Substitutions in a minibinder against a Streptomyces maleylpyruvate isomerase family enzyme

The surface covered by the binder was a mix of helix and loop, where hydrophobic side chains lay alongside histidines, arginines and acidic residues. It belonged to a mycothiol-dependent enzyme of the maleylpyruvate isomerase family from an unclassified Streptomyces, and the sequence used may be just one domain of that protein. All structures and binding effects described here were inferred by computation, not observed in experiments.

Target sequence: MRLNAVLDPFHESTERFIATVRTLSDAQIRQPSLVPPWTRGHTITHVARAGDSLCRLLAWARSVVETPQYSSMESRAAEIDAGAARPTAELVADVAAGADRFAEAVRALPEDAWQAEVRMRTGELRTPHTLVPARLRELEVHHADLAAGYGFADIPPAAAR

Starting binder, 79 residues: DDKAFLAIYKVVALQAFKPELANEANVKSALAYLENSDNPLAQAFVKLYKEKGGVTKDDFEKLLDEFGDDEDEDFDDLI

Here is the predicted structure of the unmutated complex.
């Protein structure tokens, strides 16, 4: 596995996302995103928590001990709601810290674990090879969902692989 | 292209999450991107969307079967 080929687009997508979030005032954070009935704060909090959910699947692949994406859909919703009204600076810090955790989880994954099957919250079996592109898709689509000047035409090809 | 899949995933995920809200400003940019895409699946998706006023997950899965390619088999939980 070439870690740079995997992690460089991830870091670039994360940086673009954070750059856009930094342009938003605290008041703008509380306004609707393109994921009704979520605000931009809900959407950004979801991006942060979804990254941690994938880290749990990577840990599952490494250890062969089940660590699901979320304990329940109710807990998932509660975490999103709890984080949604935070100031812009806290949301940026949350996404940035989550990116560090995700990158470390990828770097820590042994070569043989890249083929291990884990179960998505939807019930579908996936391997870590597909989870990193899934993270890129989350970052780029929810970047557009912020309704802050970034659209699908702005997504670089490397992030859509 | 692969950006077409991202735009499709957005529309389908929102339809699954909040179908009553998926046909307004919330999906407009994704549909506009798809309408201008050279990708035949994107063109078929937009056509189906216009005919039905939306595309369910089941509708999209049937459309993927018709194209029979190496698409991801899973809708990531974008929402």
């Amino acid at each position: 596995m070439r870690l740079n080929a995997v992690l460089d687009p991830f870091h670039e997508s994360t940086e673009r996302f954070i750059a856009t979030v930094r342009t938003l005032s605290d008041a703008q954070i509380r306004q609707p995103s393109l994921v009704p009935p979520w605000t931009r704060g809900h959407t950004i909090t979801h991006v942060a928590r979804a990254g941690d959910s994938l880290c749990r699947l990577l840990a599952w692949a490494r250890s062969v001990v089940e660590t699901p994406q979320y304990s329940s859909m109710e807990s998932r919703a509660a975490e999103i709601d709890a984080g949604a009204a935070r100031p812009t600076a806290e949301l940026v810090a949350d996404v940035a810290a989550g990116a560090d955790r995700f990158a470390e989880a990828v770097r820590a994954l042994p070569e043989d674990a890249w083929q291990a099957e884990v179960r998505m919250r939807t019930g579908e079996l996936r391997t870590p090879h597909t989870l990193v592109p899934a993270r890129l898709r989350e970052l780029e689509v929810h970047h557009a969902d912020l309704a802050a000047g970034y659209g699908f035409a702005d997504i670089p090809p490397a992030a859509a692989r | 292209d692969d950006k077409a899949f991202l735009a499709i995933y957005k529309v389908v995920a929102l339809q699954a999450f909040k179908p009553e809200l998926a046909n307004e400003a919330n999906v407009k940019s994704a549909l506009a991107y798809l309408e201008n895409s050279d990708n035949p699946l994107a063109q078929a998706f937009v056509k189906l969307y216009k005919e039905k006023g939306g595309v369910t997950k089941d509708d999209f899965e049937k459309l993927l079967d018709e194209f029979g390619d190496d698409e991801d088999e899973d809708f990531d939980d974008l929402i």

At the start, the binder's first helix lay against the target's R137, V141, D145, F152 and I155. Its second helix and the preceding loop reached the target's P36 and F152, while its acidic C-terminal tail ran past the target's R76, R121 and R137. Each step modified the running best, initially this starting design, and was compared with it.

1. F to E at position 75 ranked far lower, and the starting design stayed. The binder's F75, in the tail, had only grazed the target's T122, and the variant could not be placed on the target with confidence. So light a contact does not explain the drop. The ring may have helped organize the tail, which was already crowded with negative charge.

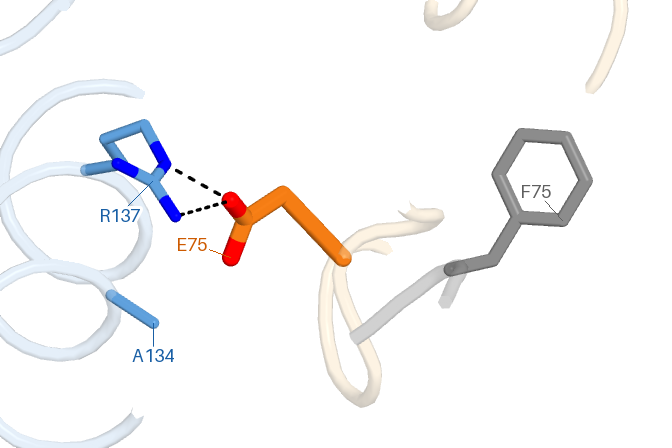
The F to E substitution at binder position 75 near the target's A134 and R137, with the old side chain gray, the new one orange and target residues blue. Only one of the repeated predictions is pictured each time, with dashes for its possible hydrogen bonds; the text follows the consensus of the predictions, so the two can differ.

2. D to P at position 2 was predicted to be strongly deleterious and was dropped. Proline rested on the target's A160 just as aspartate had. Farther along, however, the binder's K10, F17 and K18 lost their packing against the target's D145, V35 and P37, respectively. A rigid, uncharged residue at the start of the first helix may have changed how the whole helix sat.

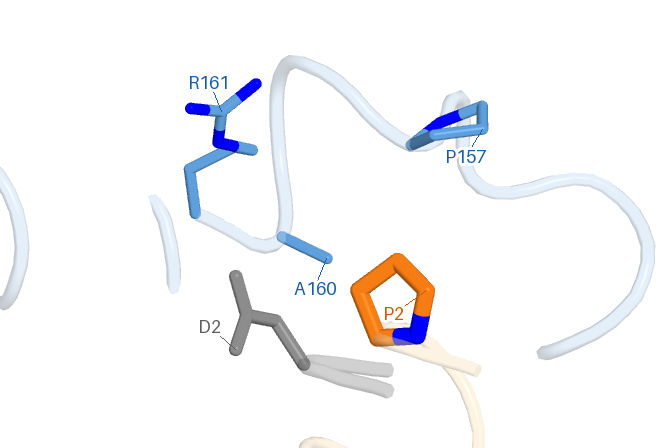
D to P at binder position 2, with the target's P157, A160 and R161.

3. K to Y at position 3, together with K to N at position 10, made the binder much less likely to bind, by the model, and neither was kept. Both lysines were in the first helix. K3 had hydrogen-bonded to the backbone of the target's A153 and I155. K10 had lain across the target's V141 and F152, with a salt bridge to D145 and a hydrogen bond to the L34 backbone. No reliable pose emerged. Asparagine is probably too short to span that site, but the two substitutions could not be judged separately.

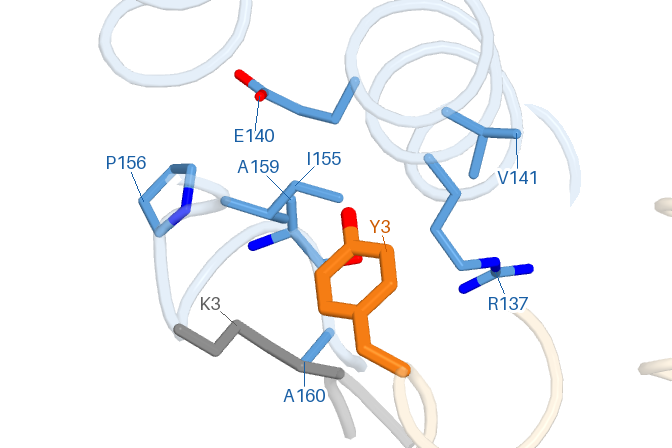
K to Y at binder position 3, with the target's R137, E140, V141, I155, P156, A159 and A160.

4. Y to F at position 9 and L to F at position 78 were predicted to destabilize the complex greatly, so the running best was unchanged. The binder's Y9, in the first helix, had leaned on the target's R137. L78, in the tail, had touched the target's V141 while its backbone hydrogen-bonded to H46 and H142. The variant's position was uncertain. A bulkier residue at 78 could have displaced that backbone, though the missing hydroxyl at 9 may also have mattered.

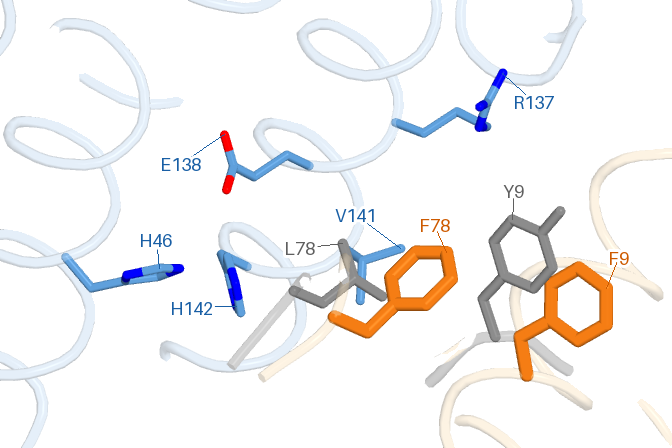
L to F at binder position 78 and Y to F at position 9, with the target's H46, R137, E138, V141 and H142.

5. K to R at position 3 with K to Y at position 10 ranked higher and became the running best. The binder's R3 still lay against the target's I155, though without the lysine's backbone hydrogen bonds in this model. Y10 covered the target's V141 and F152 and hydrogen-bonded to D145, replacing the salt bridge and giving up the bond to L34. Elsewhere, the binder's Y9 gained a hydrogen bond to the target's R137, and F17 and D77 reached its T122. The binder's L6, L14 and F17 lost contact with the target's F152, P36 and V35, respectively. Tyrosine plausibly suited a hydrophobic patch with an acid at its edge, but the gain belonged to the pair.

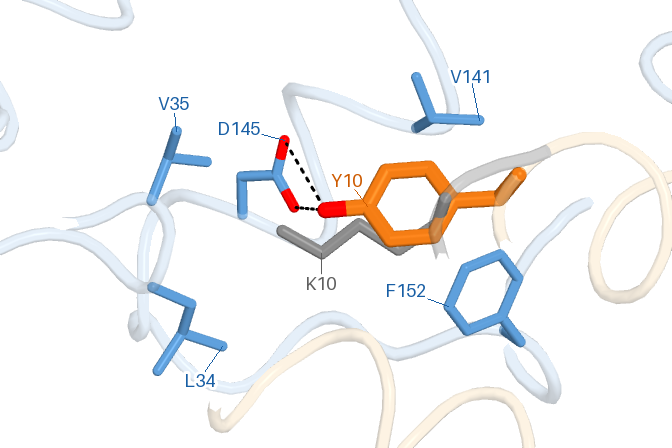
K to Y at binder position 10, with the target's L34, V35, V141, D145 and F152.

6. L to F at position 21 plus D to G at position 74 ranked far below the new running best and was discarded. In the loop after the first helix, F21 met the target's V35 and W38, where leucine had met P36. In the tail, glycine removed an aspartate that sat close to the like charge of the target's E124 but also formed a salt bridge with R126. The binder's Y9 left the target's R137, and its K18 came near the positive R121. Those costs may have outweighed new contacts with the target's L34 and P36.

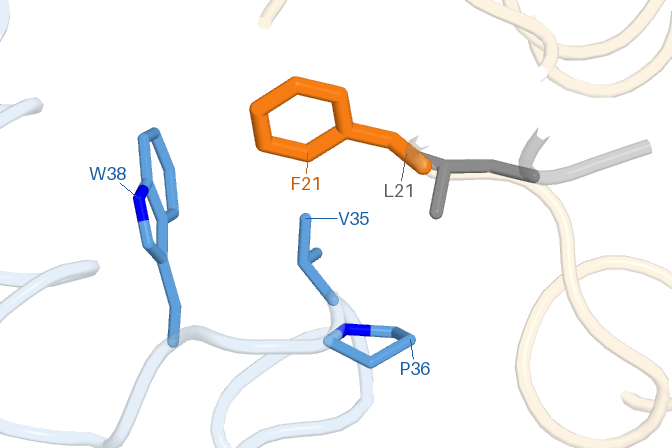
L to F at binder position 21, with the target's V35, P36 and W38.

7. Y to F at position 10, paired with E to K at position 24, was predicted to be highly deleterious and was not carried forward. Phenylalanine kept the ring but lacked the hydroxyl that had bonded to the target's D145. Lysine reversed the charge of a loop residue resting on the target's P36. With no dependable pose and both changes present, the result could only hint that the hydroxyl mattered.

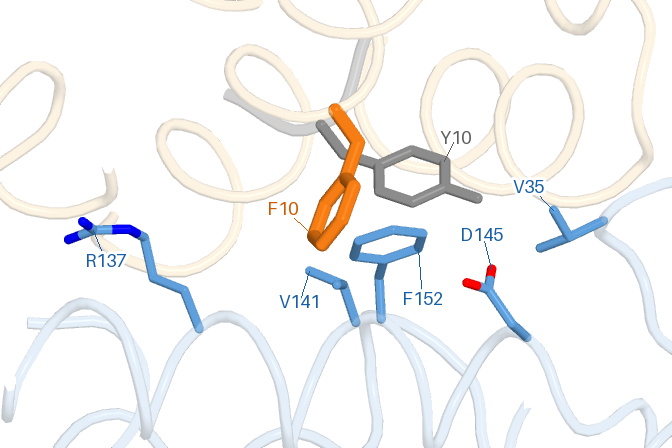
Y to F at binder position 10, laid onto the earlier design's pose, with the target's V35, R137, V141, D145 and F152.

8. Y to R at position 10, on its own, left the binder far less likely to bind, by the model, and tyrosine stayed. Arginine formed a salt bridge with the target's D145 and still touched V141 and F152, and the binder's L6 regained F152. However, the binder's Y9 lost both its hydrogen bond and its packing with the target's R137, and F17 left T122. This step isolated the preference for tyrosine over arginine. The ring may have seated the helix in a way that a flexible, charged chain did not.

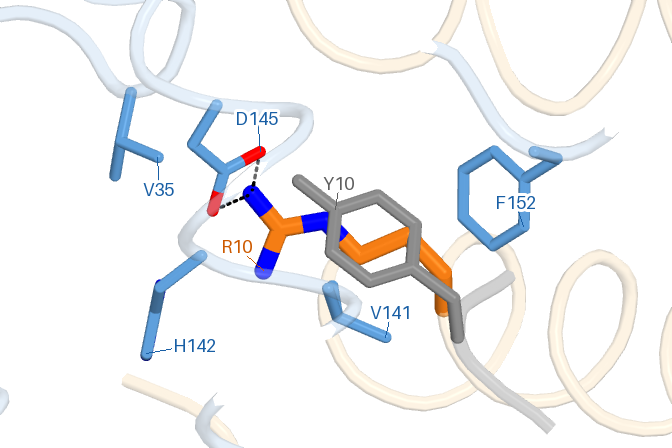
Y to R at binder position 10, with the target's V35, V141, H142, D145 and F152.

9. E to L at position 24 was predicted to destabilize the complex substantially and was set aside. Leucine touched the target's P36 as glutamate had, so the local contacts offered no explanation. The visible loss was remote, with the binder's Y9 again parting from the target's R137. Greater hydrophobicity beside the proline brought no predicted benefit here.

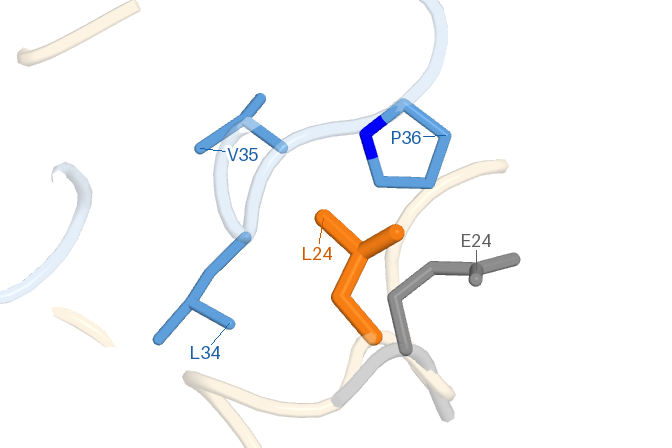
E to L at binder position 24, with the target's L34, V35 and P36.

10. L to A at position 21 and D to V at position 74 ranked much lower, and neither was retained. Alanine still reached the target's P36, but valine only brushed E124 and R126 and could not form the salt bridge. The binder's N26 gained a hydrogen bond to the target's L34 backbone, while Y9 lost its bond to R137, and F17 and D77 left T122. As in step 6, the result suggested that D74 was useful despite its acidic neighbor on the target, but both steps also altered position 21.

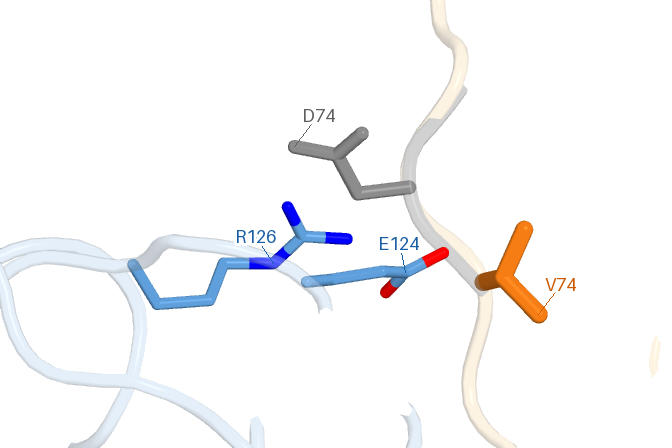
D to V at binder position 74, with the target's E124 and R126.

11. Y to N at position 10 combined with D to Q at position 77 was predicted to be severely deleterious, leaving the running best as it was. Asparagine removed the ring covering the target's V141 and F152. Glutamine removed the tail charge that had paired with the target's R121. The model found no convincing placement, and either loss could have been responsible.

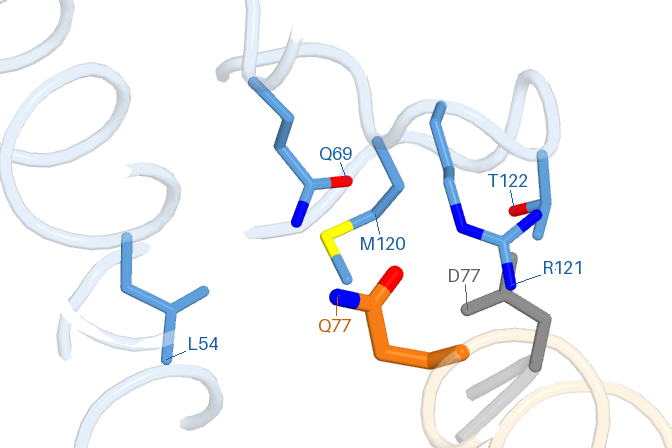
D to Q at binder position 77, with the target's L54, Q69, M120, R121 and T122.

12. L to F at position 6 and S to E at position 29 gave a design much less likely to bind, by the model, and it was dropped. The binder's L6 had nestled among the target's R137, V141, I155 and A160, while S29, in the second helix, had scarcely reached F152. The variant had no trustworthy pose. Phenylalanine may have overfilled the leucine's site, or glutamate may have brought charge too close to a hydrophobic surface.

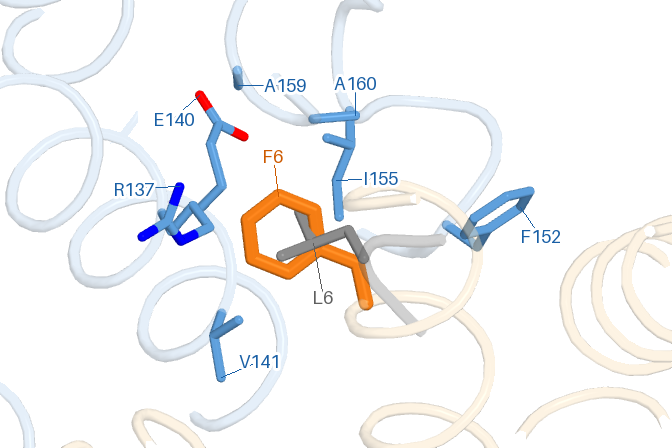
L to F at binder position 6, with the target's R137, E140, V141, F152, I155, A159 and A160.

13. D to E at position 1 with Y to Q at position 33 ranked far lower and was not kept. The binder's D1 had made no lasting contact with the target, whereas Y33, in the second helix, had lain against the target's F152 and A153. The variant could not be positioned reliably. Loss of the aromatic ring seemed the likelier cause, although it was not tested alone.

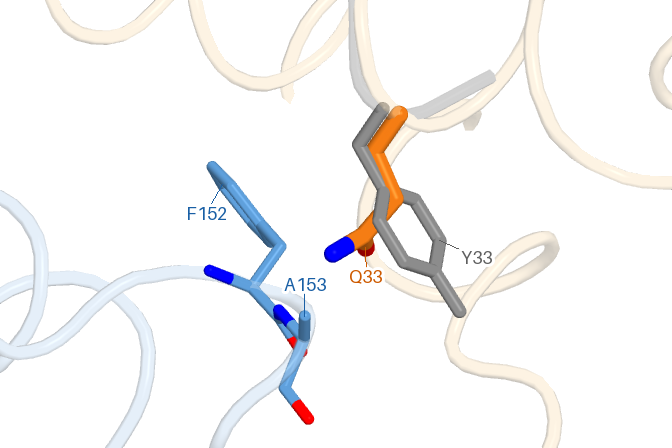
Y to Q at binder position 33, laid onto the earlier design's pose, with the target's F152 and A153.

14. S to V at position 29 was predicted to stabilize the complex, and it joined R3 and Y10 in the running best. Serine had made only a glancing contact with the target's F152, whereas valine packed against L34. A small hydrophobic side chain probably gave the second helix a better grip on this target loop. At the binder's N-terminal end, D2 also gained a salt bridge with the target's R161. As the only substitution, valine could take the credit, though part of its effect may have been indirect.

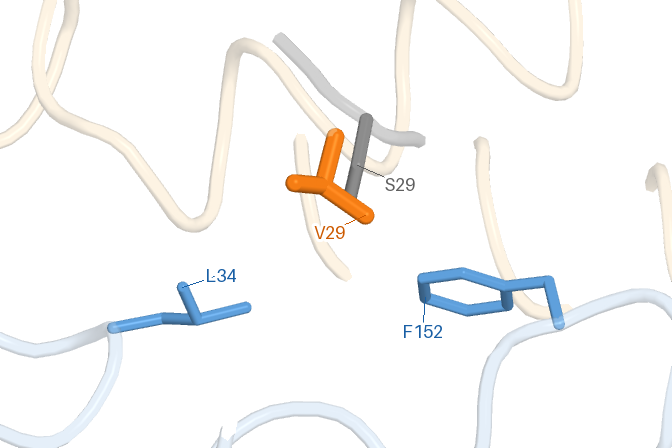
S to V at binder position 29, with the target's L34 and F152.

15. K to D at position 18 ranked lower, so lysine remained. Neither residue held a consistent contact with the target from this loop position. The neighboring F17 moved from the target's T122 to M73, R76 and R121, and the binder's Y9 lost its hold on R137. The charge reversal may have acted by shifting the end of the first helix.

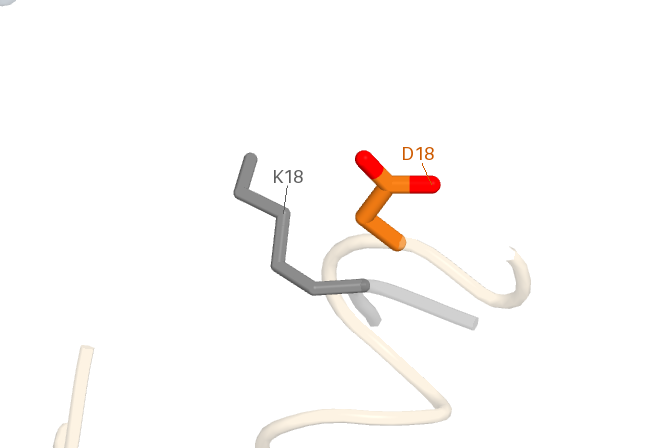
K to D at binder position 18, with no target residue close enough to be drawn.

16. Y to F at position 33 and F to Y at position 45 were together predicted to be deleterious and were not adopted. The binder's F33 kept the packing on the target's F152 and A153, and position 45, in the third helix, stayed off the interface. The salt bridge from the binder's D2 to the target's R161 disappeared, but the contacts did not show why.

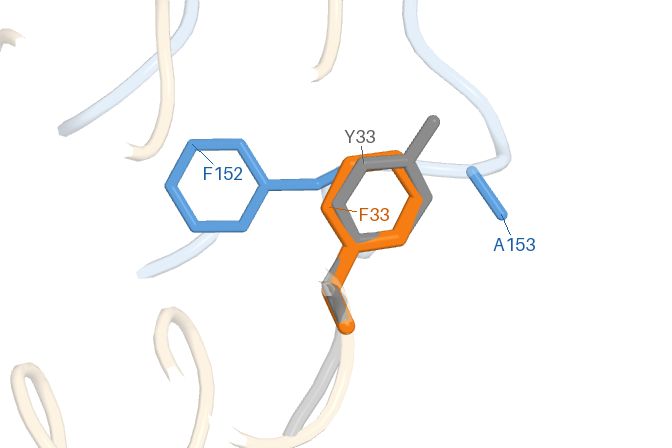
Y to F at binder position 33, with the target's F152 and A153.

17. D to E at position 2 with R to L at position 3 was predicted to destabilize the complex sharply, and both were discarded. In the running best, the binder's D2 paired with the target's R161, and R3 lay on A153 and I155 with a hydrogen bond to the A153 backbone. No pose was well supported. Glutamate kept the charge but changed its reach, and leucine had no side-chain hydrogen bond donor, so either could have loosened this end of the helix.

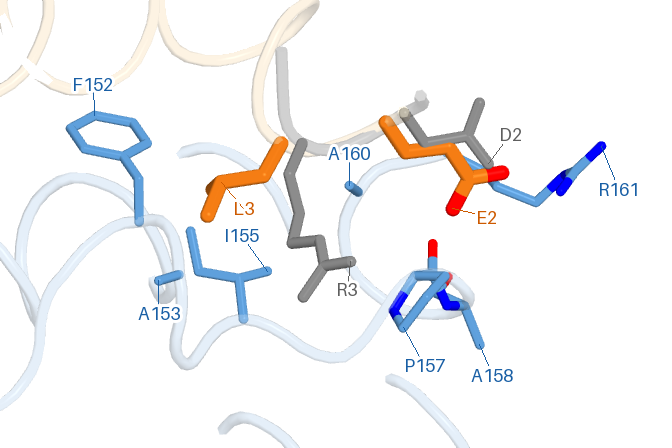
R to L at binder position 3 and D to E at position 2, laid onto the earlier design's pose, with the target's F152, A153, I155, P157, A158, A160 and R161.

18. D to N at position 2 and L to I at position 21 ranked far lower, and the running best stood. Asparagine stayed on the target's A160 and hydrogen-bonded to the P157 backbone, but the salt bridge to R161 was gone. Isoleucine still touched the target's P36, while the binder's A25, N26 and D77 lost their packing on the target's L34, V35 and T122, respectively. The missing charge or the altered branching in the loop could each have contributed.

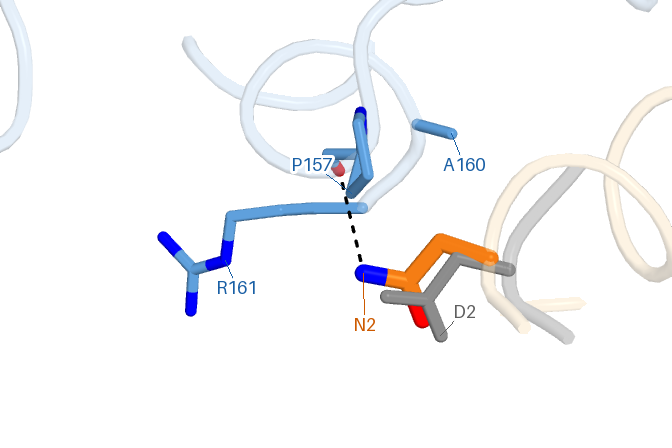
D to N at binder position 2, with the target's P157, A160 and R161.

The overall best was the design from step 14, carrying K to R at position 3, K to Y at position 10 and S to V at position 29. It ranked far higher than the start, and its interface was predicted with confidence.

Final binder: DDRAFLAIYYVVALQAFKPELANEANVKVALAYLENSDNPLAQAFVKLYKEKGGVTKDDFEKLLDEFGDDEDEDFDDLI

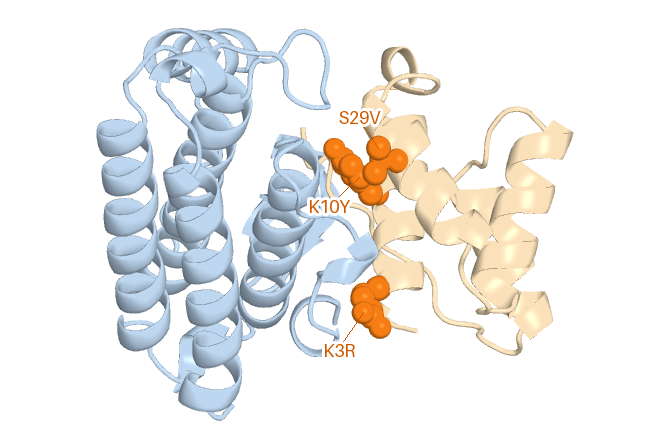
The whole final complex, with the target pale blue, the binder pale orange and the side chains that differ from the start as orange spheres.

For this target, the predictions favored a first helix with tyrosine at position 10, covering the target's V141 and hydrogen-bonding to D145, and a small hydrophobic residue at 29 against the target's L34. These preferences had single-substitution support. The best design also held the target's R137 with Y9, a hydrogen bond lost in several lower-ranked variants. Its D2 paired with the target's R161, R3 bonded to the A153 backbone, L6 filled the space by V141 and I155, and Y33 covered F152.

In the tail, the predictions favored keeping D74, D76 and D77 opposite the target's R121, R126 and R137, with L78 and I79 presenting backbone groups to its H46, H142 and R76. That support was weaker, since these positions changed only in pairs or not at all. The predictions argued against proline at 2, arginine at 10, aspartate at 18, leucine at 24 and glutamate at 75, and more tentatively against enlarging the leucines at 6 and 78.